Researcher: How does a small helical binder cover a helical surface where greasy side chains lie among charged and polar ones? The target is a DUF4142 domain-containing protein from an unclassified Mesorhizobium.

Target sequence: MLRNSVFAIVTAGLMAAGGASASEFGNIFGSSEARQASSVASAAALEGIARLIRGIQVRELRAGDGAEDFSAAANAFADAADKMDKLLEGEFPDTPLSDEQVARVKSQLVPGTESYSLVENSKSMKDLYRGFSMKTRQLAGQMDGLSKQTNAFSIIAPMLVDYFRLANAVVIAQPA

Starting binder sequence: MTKSEKIFEANERKFAVLESEEDLTQKEKAGRIFEILSDFLDSVADDDDDDDDDELKDELFEAIRDYLKNYIAA

Co-folded model of the target and the binder:
Amino acid sequence: MLRNSVFAIVTAGLMAAGGASASEFGNIFGSSEARQASSVASAAALEGIARLIRGIQVRELRAGDGAEDFSAAANAFADAADKMDKLLEGEFPDTPLSDEQVARVKSQLVPGTESYSLVENSKSMKDLYRGFSMKTRQLAGQMDGLSKQTNAFSIIAPMLVDYFRLANAVVIAQPA
Amino acid sequence: MTKSEKIFEANERKFAVLESEEDLTQKEKAGRIFEILSDFLDSVADDDDDDDDDELKDELFEAIRDYLKNYIAA
């Protein structure tokens, strides 16, 4: 039996303008070192995503509880957040968000969610990056909770969806 | 062996490559993860077993897939 109706509800995002970097925020940095550091933070998050997916598959096939994968995901997302926080501690461009950028990001988000409120309260790319780092660290905590079975998947899944919608919205909204 | 188990075993090989290859760029890593997720979504969509969590899992994996797709294209 196909349950494709859930997957068919895909909101077509606005086509991203121009060549954005290999990270959510790569094009806001003026130096190659800062761009590389942002890219390394994104790479740590990709490792977290891989282990999150694997942990869920392990549970689906009853090959285990996925604890090792969720623990590895927690570590990877915490490492990503640490790298993001280190960038914030240094010279970080305080580029204002334009009304057009805010509208593009919001168009990918659901009003009333934490990510929607985060965008509304951000005045600059630095504000948005700080909020994204905070949510990445929260994600690490949720993965740790899955690993230790102190968080149920049904409770955290909407928070995970909110996170990845924000990540996608930021990628799409990057300026040309 | 079920379709889901075949897809899981194939994805385990892809995970092993992802972990062992140090020369992959971030876009290549994202692409491998995108493939793994897409194959897993296909296996779940064909499953006759209705789990209470299925809709939440579908929503999460679609959000991750959308992110990876645009990350790769950017």

Modeller: It has to bury the nonpolar patches while leaving the polar groups either partners or water. This minibinder lays three helices against the site. All the structures and binding effects here are computed predictions, not measurements.

Researcher: Does the K57R variant hold on to the target more tightly?

Modeller: The prediction says yes, so it becomes the running best. In binder helix 3, Lys57 lies against the target's Glu60 and Phe153 and forms a salt bridge with Glu60. Arg57 keeps all that and also reaches target Ile56. Its broad, flat guanidinium group may suit a spot that offers both a charge and a nonpolar surface.

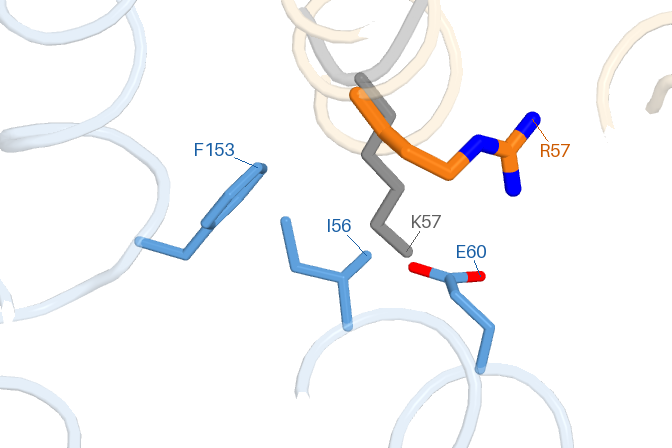
K57R beside target Ile56, Glu60 and Phe153, with the old side chain gray, the new one orange and target residues blue. Only one of the repeated predictions is pictured each time, with dashes for its possible hydrogen bonds; only those that persist from model to model count as bonds in the text.

Researcher: With F40Y, is binding tightened or loosened?

Modeller: Neither, as modelled, and the running best stays. Phe40, in binder helix 2, rests on target Gln57 and Glu60. Tyrosine keeps the Gln57 contact and hydrogen-bonds to Glu60 through its hydroxyl. Both polar groups give up water to pair, which may offset the gain.

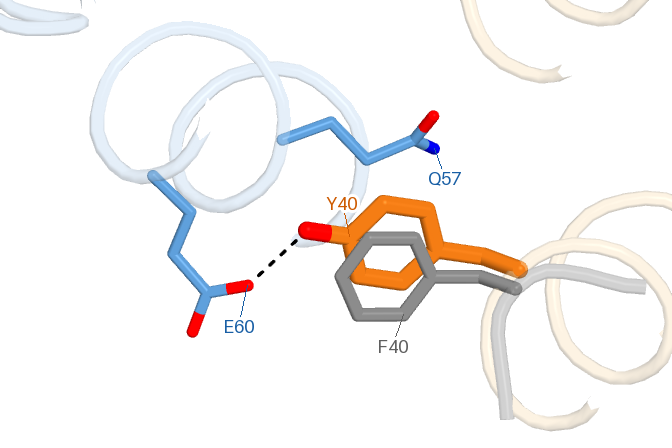
F40Y with target Gln57 and Glu60.

Researcher: After L37A+D47E, how well does the binder bind?

Modeller: Better than before, by prediction, and both changes carry forward. Both are in binder helix 2. Leu37 sits against target Ile53, which Ala37 only grazes, and neither Asp47 nor Glu47 touches the target steadily. Binder Arg57 also loses its packing on target Ile56 and Glu60. These contacts don't explain the gain, and this step cannot separate the two changes.

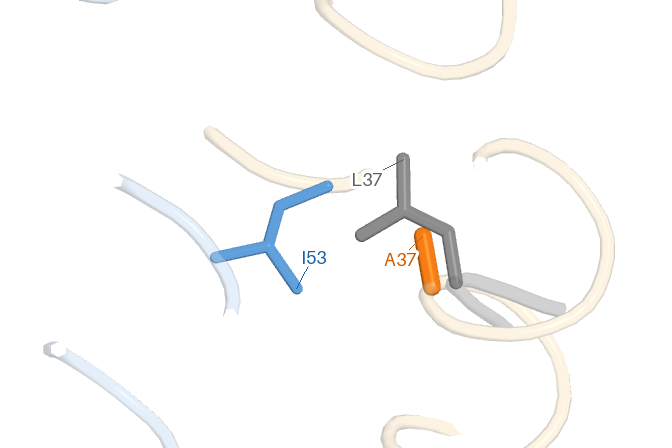
L37A with target Ile53.

Researcher: Does E19T+N70D give a tighter hold?

Modeller: Seemingly not; the predicted grip stays similar, so neither is kept. Glu19, in binder helix 1, by now only brushes target Arg51, and Thr19 brushes target Glu47 instead. In helix 3, Asn70 hydrogen-bonds to target Asn168 and leans on Ile172. Asp70 touches both but lacks the bond, which suggests it is dispensable, unless the other change compensates.

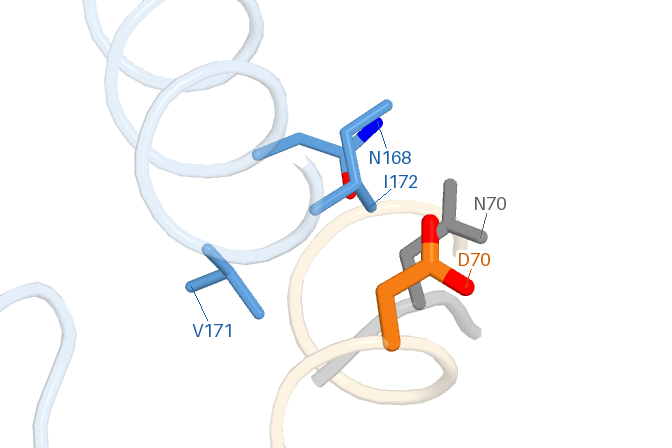
N70D with target Asn168, Val171 and Ile172.

Researcher: Does F15L tighten or loosen binding?

Modeller: It loosens it in the model and is dropped. The ring of Phe15, in binder helix 1, spans target Ala50, Ile53 and Arg54, while leucine keeps only Arg54. Binder Glu19 also ends up near target Glu47, a like charge. The smaller side chain probably leaves a nonpolar patch poorly covered.

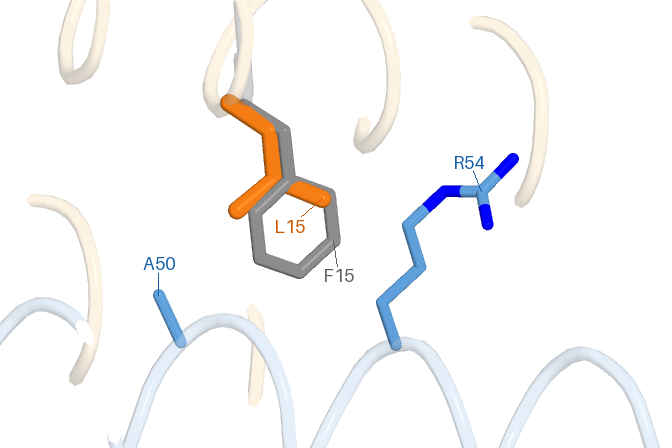
F15L with target Ala50 and Arg54, the old binder laid onto the new pose.

Researcher: How well does it bind after Q26F+D53V?

Modeller: Far less well, the prediction says, so both are discarded. Gln26, in binder helix 2, hydrogen-bonds to target Ser39 and to the backbone of Ala22 and Ser39, and rests on Ala43. Phenylalanine cannot make those bonds and settles on target Ser42 and Leu46. In helix 3, Val53 touches target Phe153 just as Asp53 does. The binder shifts its pose, and its Tyr71 leaves target Leu46. Losing a polar anchor is a plausible cause, though the valine may share the blame.

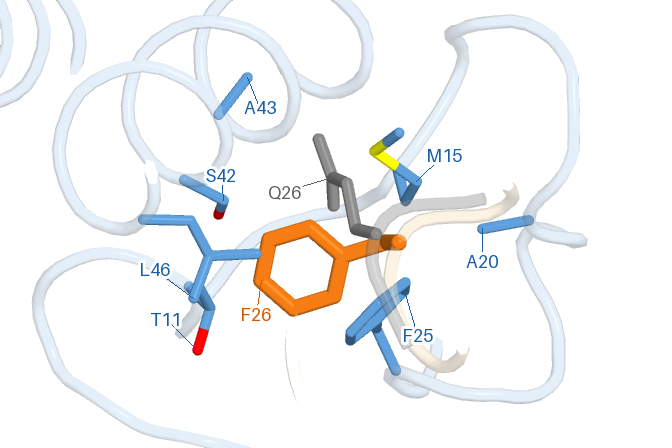
Q26F with nearby target residues, including Phe25, Ser42, Ala43 and Leu46.

Researcher: Does the N11R variant hold on more tightly?

Modeller: Seemingly not; its predicted grip loosens, and the running best stands. Asn11, in binder helix 1, hydrogen-bonds to target Gln57, whereas arginine merely lies against it. Binder Arg57 and Ile64 gain contact with target Ile56 and Ile49, respectively, without making up the difference. A short amide may simply be better placed to pair with that glutamine.

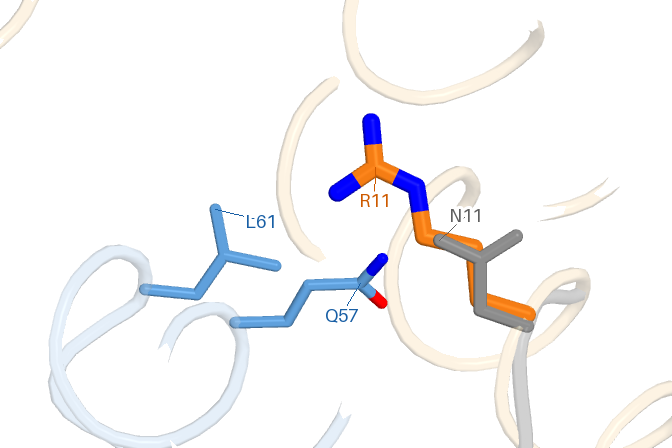
N11R with target Gln57 and Leu61.

Researcher: With N70E, is binding tightened or loosened?

Modeller: Neither, going by the prediction, so Asn70 stays. The longer glutamate gives up the hydrogen bond to target Asn168 and lies along Val171 and Ile172. Together with the aspartate variant, this suggests that binder position 70 tolerates different polar side chains.

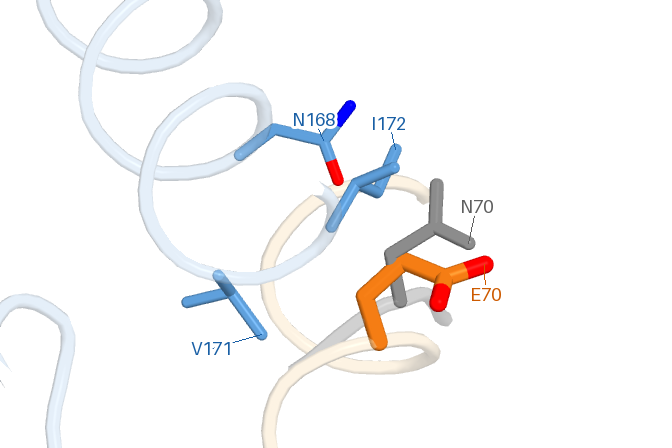
N70E with target Asn168, Val171 and Ile172.

Researcher: And with F40Y, now on the binder carrying Ala37 and Glu47, how well does it bind?

Modeller: It is predicted to bind better, and Tyr40 joins the running best. It again touches target Gln57 and hydrogen-bonds to Glu60, but now also reaches Leu61, while binder Arg57 regains its packing on Glu60. The smaller residue at binder position 37, about a helical turn away, may let the ring settle differently. A change that is neutral in one setting can help in another.

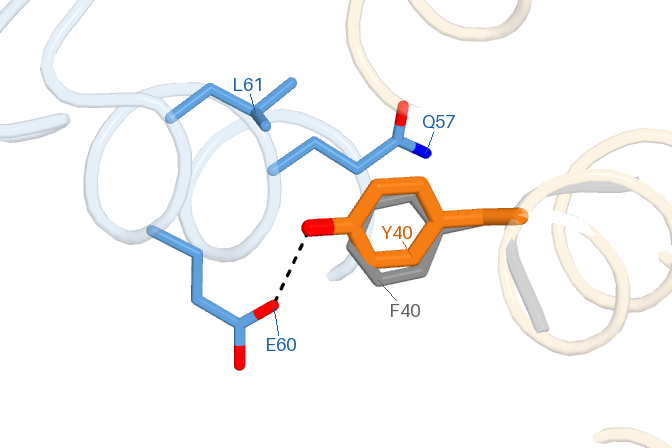
F40Y with target Gln57, Glu60 and Leu61, the old binder laid onto the new pose.

Researcher: Does F15I strengthen the hold?

Modeller: No, the modelled grip loosens, and Phe15 stays. Like leucine, isoleucine keeps target Arg54 but loses Ala50 and Ile53. Binder Leu60 also comes off target Phe153. Both aliphatic replacements fall short in the same way, so the ring's reach and flat face appear to matter beyond being hydrophobic.

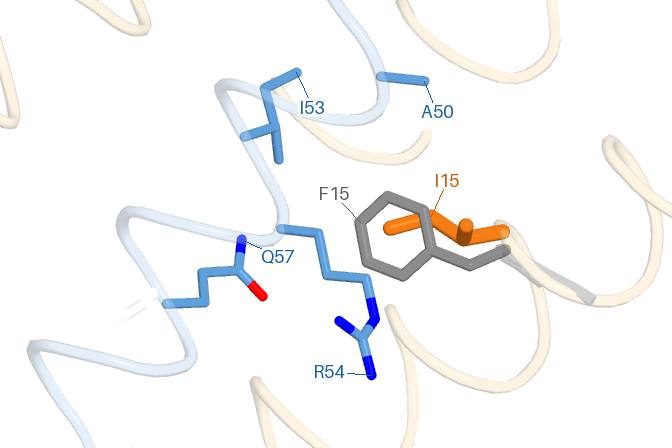
F15I with target Ala50, Ile53, Arg54 and Gln57.

Researcher: Is binding tightened or loosened by A37L?

Modeller: Greatly loosened, in the prediction, so Ala37 stays. Leucine restores full contact with target Ile53, and binder Lys29 gains contact with target Leu46 and a salt bridge to target Glu47. The one loss is binder Arg57's packing on target Glu60, so contacts alone hardly explain the drop. My inference is that bulk here hinders the seating of the helices. This step isolates position 37 and favors alanine, at least alongside binder Tyr40 and Glu47.

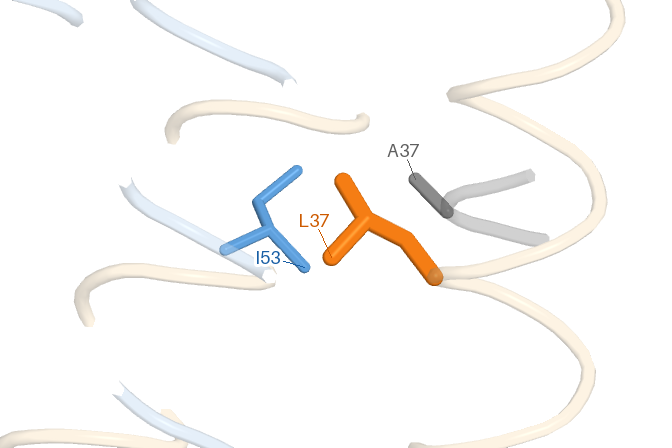
A37L with target Ile53.

Researcher: After Y67H, how well does the binder bind?

Modeller: About as well as before, by prediction, and the change is not kept. Tyr67, in binder helix 3, covers target Ile49, Ala167, Asn168 and Val171. The smaller, more polar histidine loses Ile49 and Val171 but hydrogen-bonds to target Glu24 and the Asn168 backbone. Polar bonding seems to replace nonpolar contact about evenly.

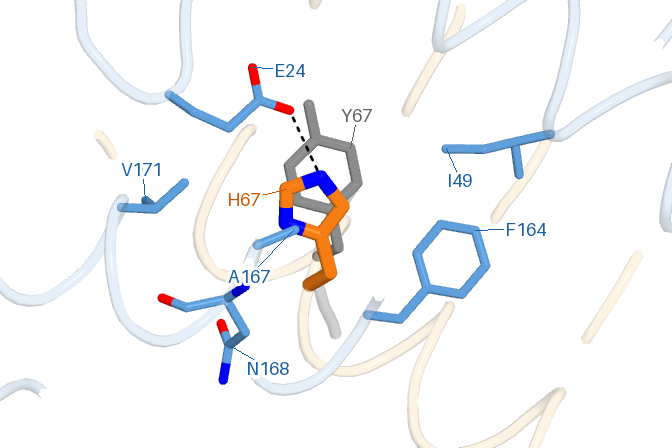
Y67H with target Glu24, Ile49, Phe164, Ala167, Asn168 and Val171.

Researcher: Does the Y67H+Y71V variant hold on more tightly?

Modeller: Seemingly not; the computed grip stays similar, and both tyrosines remain. His67 keeps target Ala167 and Asn168, including the backbone bond, but here has no bond to Glu24. Tyr71, a turn further along the binder helix, lies on target Glu24, Ser42 and Leu46, while Val71 only skims Val171. So much contact goes at no clear cost that this end of the helix looks forgiving.

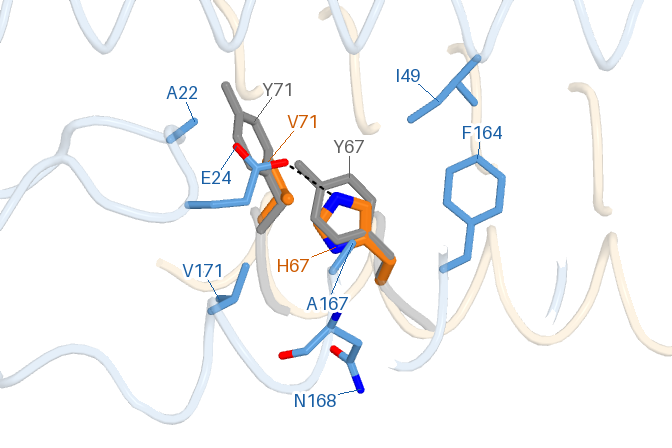
Y67H+Y71V with nearby target residues, including Glu24, Ala167, Asn168 and Val171.

Researcher: With E21N, is binding tightened or loosened?

Modeller: Neither, as modelled, and Glu21 stays. It lies in a binder loop, where neither side chain makes lasting contact with the target, so removing the charge presumably changes little at the interface.

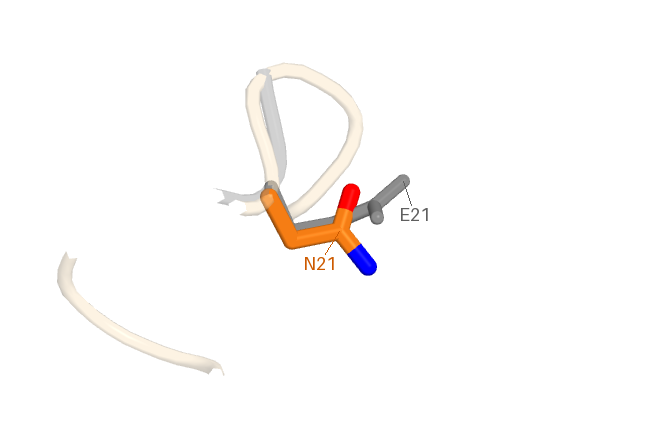
E21N, with no target residue close enough to be drawn.

Researcher: How well does it bind after F8L?

Modeller: The prediction is about the same as before, so Phe8 stays. In binder helix 1, its ring covers target Gln57, Val58 and Leu61, while leucine touches Leu61 and Ala63. Other binder residues may compensate: Ile7 meets target Leu61, Asn11 rests on target Gln57, and Lys29 forms a salt bridge with target Glu47.

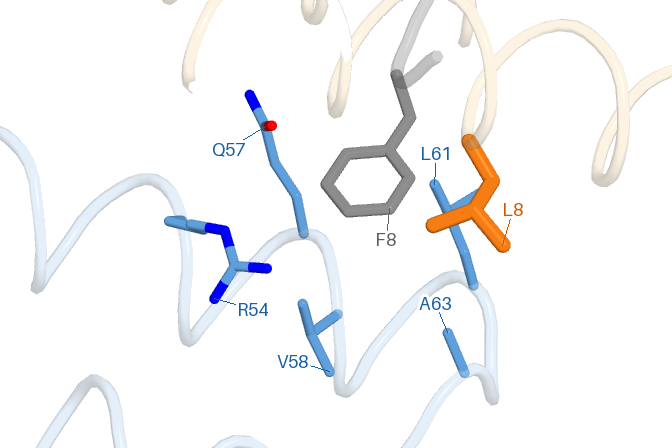
F8L with target Arg54, Gln57, Val58, Leu61 and Ala63.

Researcher: Which design comes out best overall?

Modeller: The one carrying L37A+F40Y+D47E+K57R. It is predicted to bind far better than the start, with a confidently modelled interface.

Final binder sequence: MTKSEKIFEANERKFAVLESEEDLTQKEKAGRIFEIASDYLDSVADEDDDDDDDELRDELFEAIRDYLKNYIAA

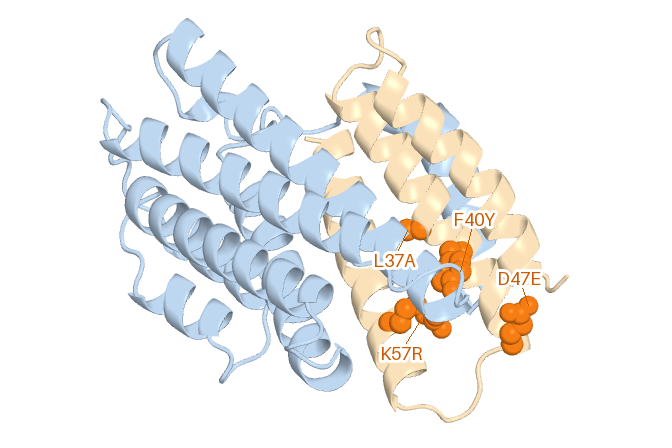
The final complex, with the target pale blue, the binder pale orange and the side chains that differ from the start as orange spheres.

Researcher: So what does this target want from a binder?

Modeller: The predictions favor an aromatic ring at binder position 15 over target Ala50, Ile53 and Arg54, and a small residue at 37 opposite target Ile53. Around target Glu60, they favor binder Arg57 for a salt bridge and Tyr40 for a hydrogen bond, the latter helping only once L37A+D47E is present. They also favor binder Asn11 facing target Gln57 and, less certainly, Gln26 bonding to target Ser39.

The binder's Ala30, Ile33, Leu56, Leu60, Phe61 and Ile64 cover nonpolar target residues such as Leu46, Ile53, Ala157, Val161 and Phe164. Its Glu12 and Glu59 pair with target Arg54 and Arg165. No step tests these positions. Binder positions 8, 19, 21, 67, 70 and 71 tolerate the changes tried, without predicted gain.

The predictions argue against leucine or isoleucine at 15, leucine at 37, arginine at 11, and Q26F+D53V together. Overall, they favor side chains sized to their spot and well-placed polar partners over simply adding nonpolar bulk.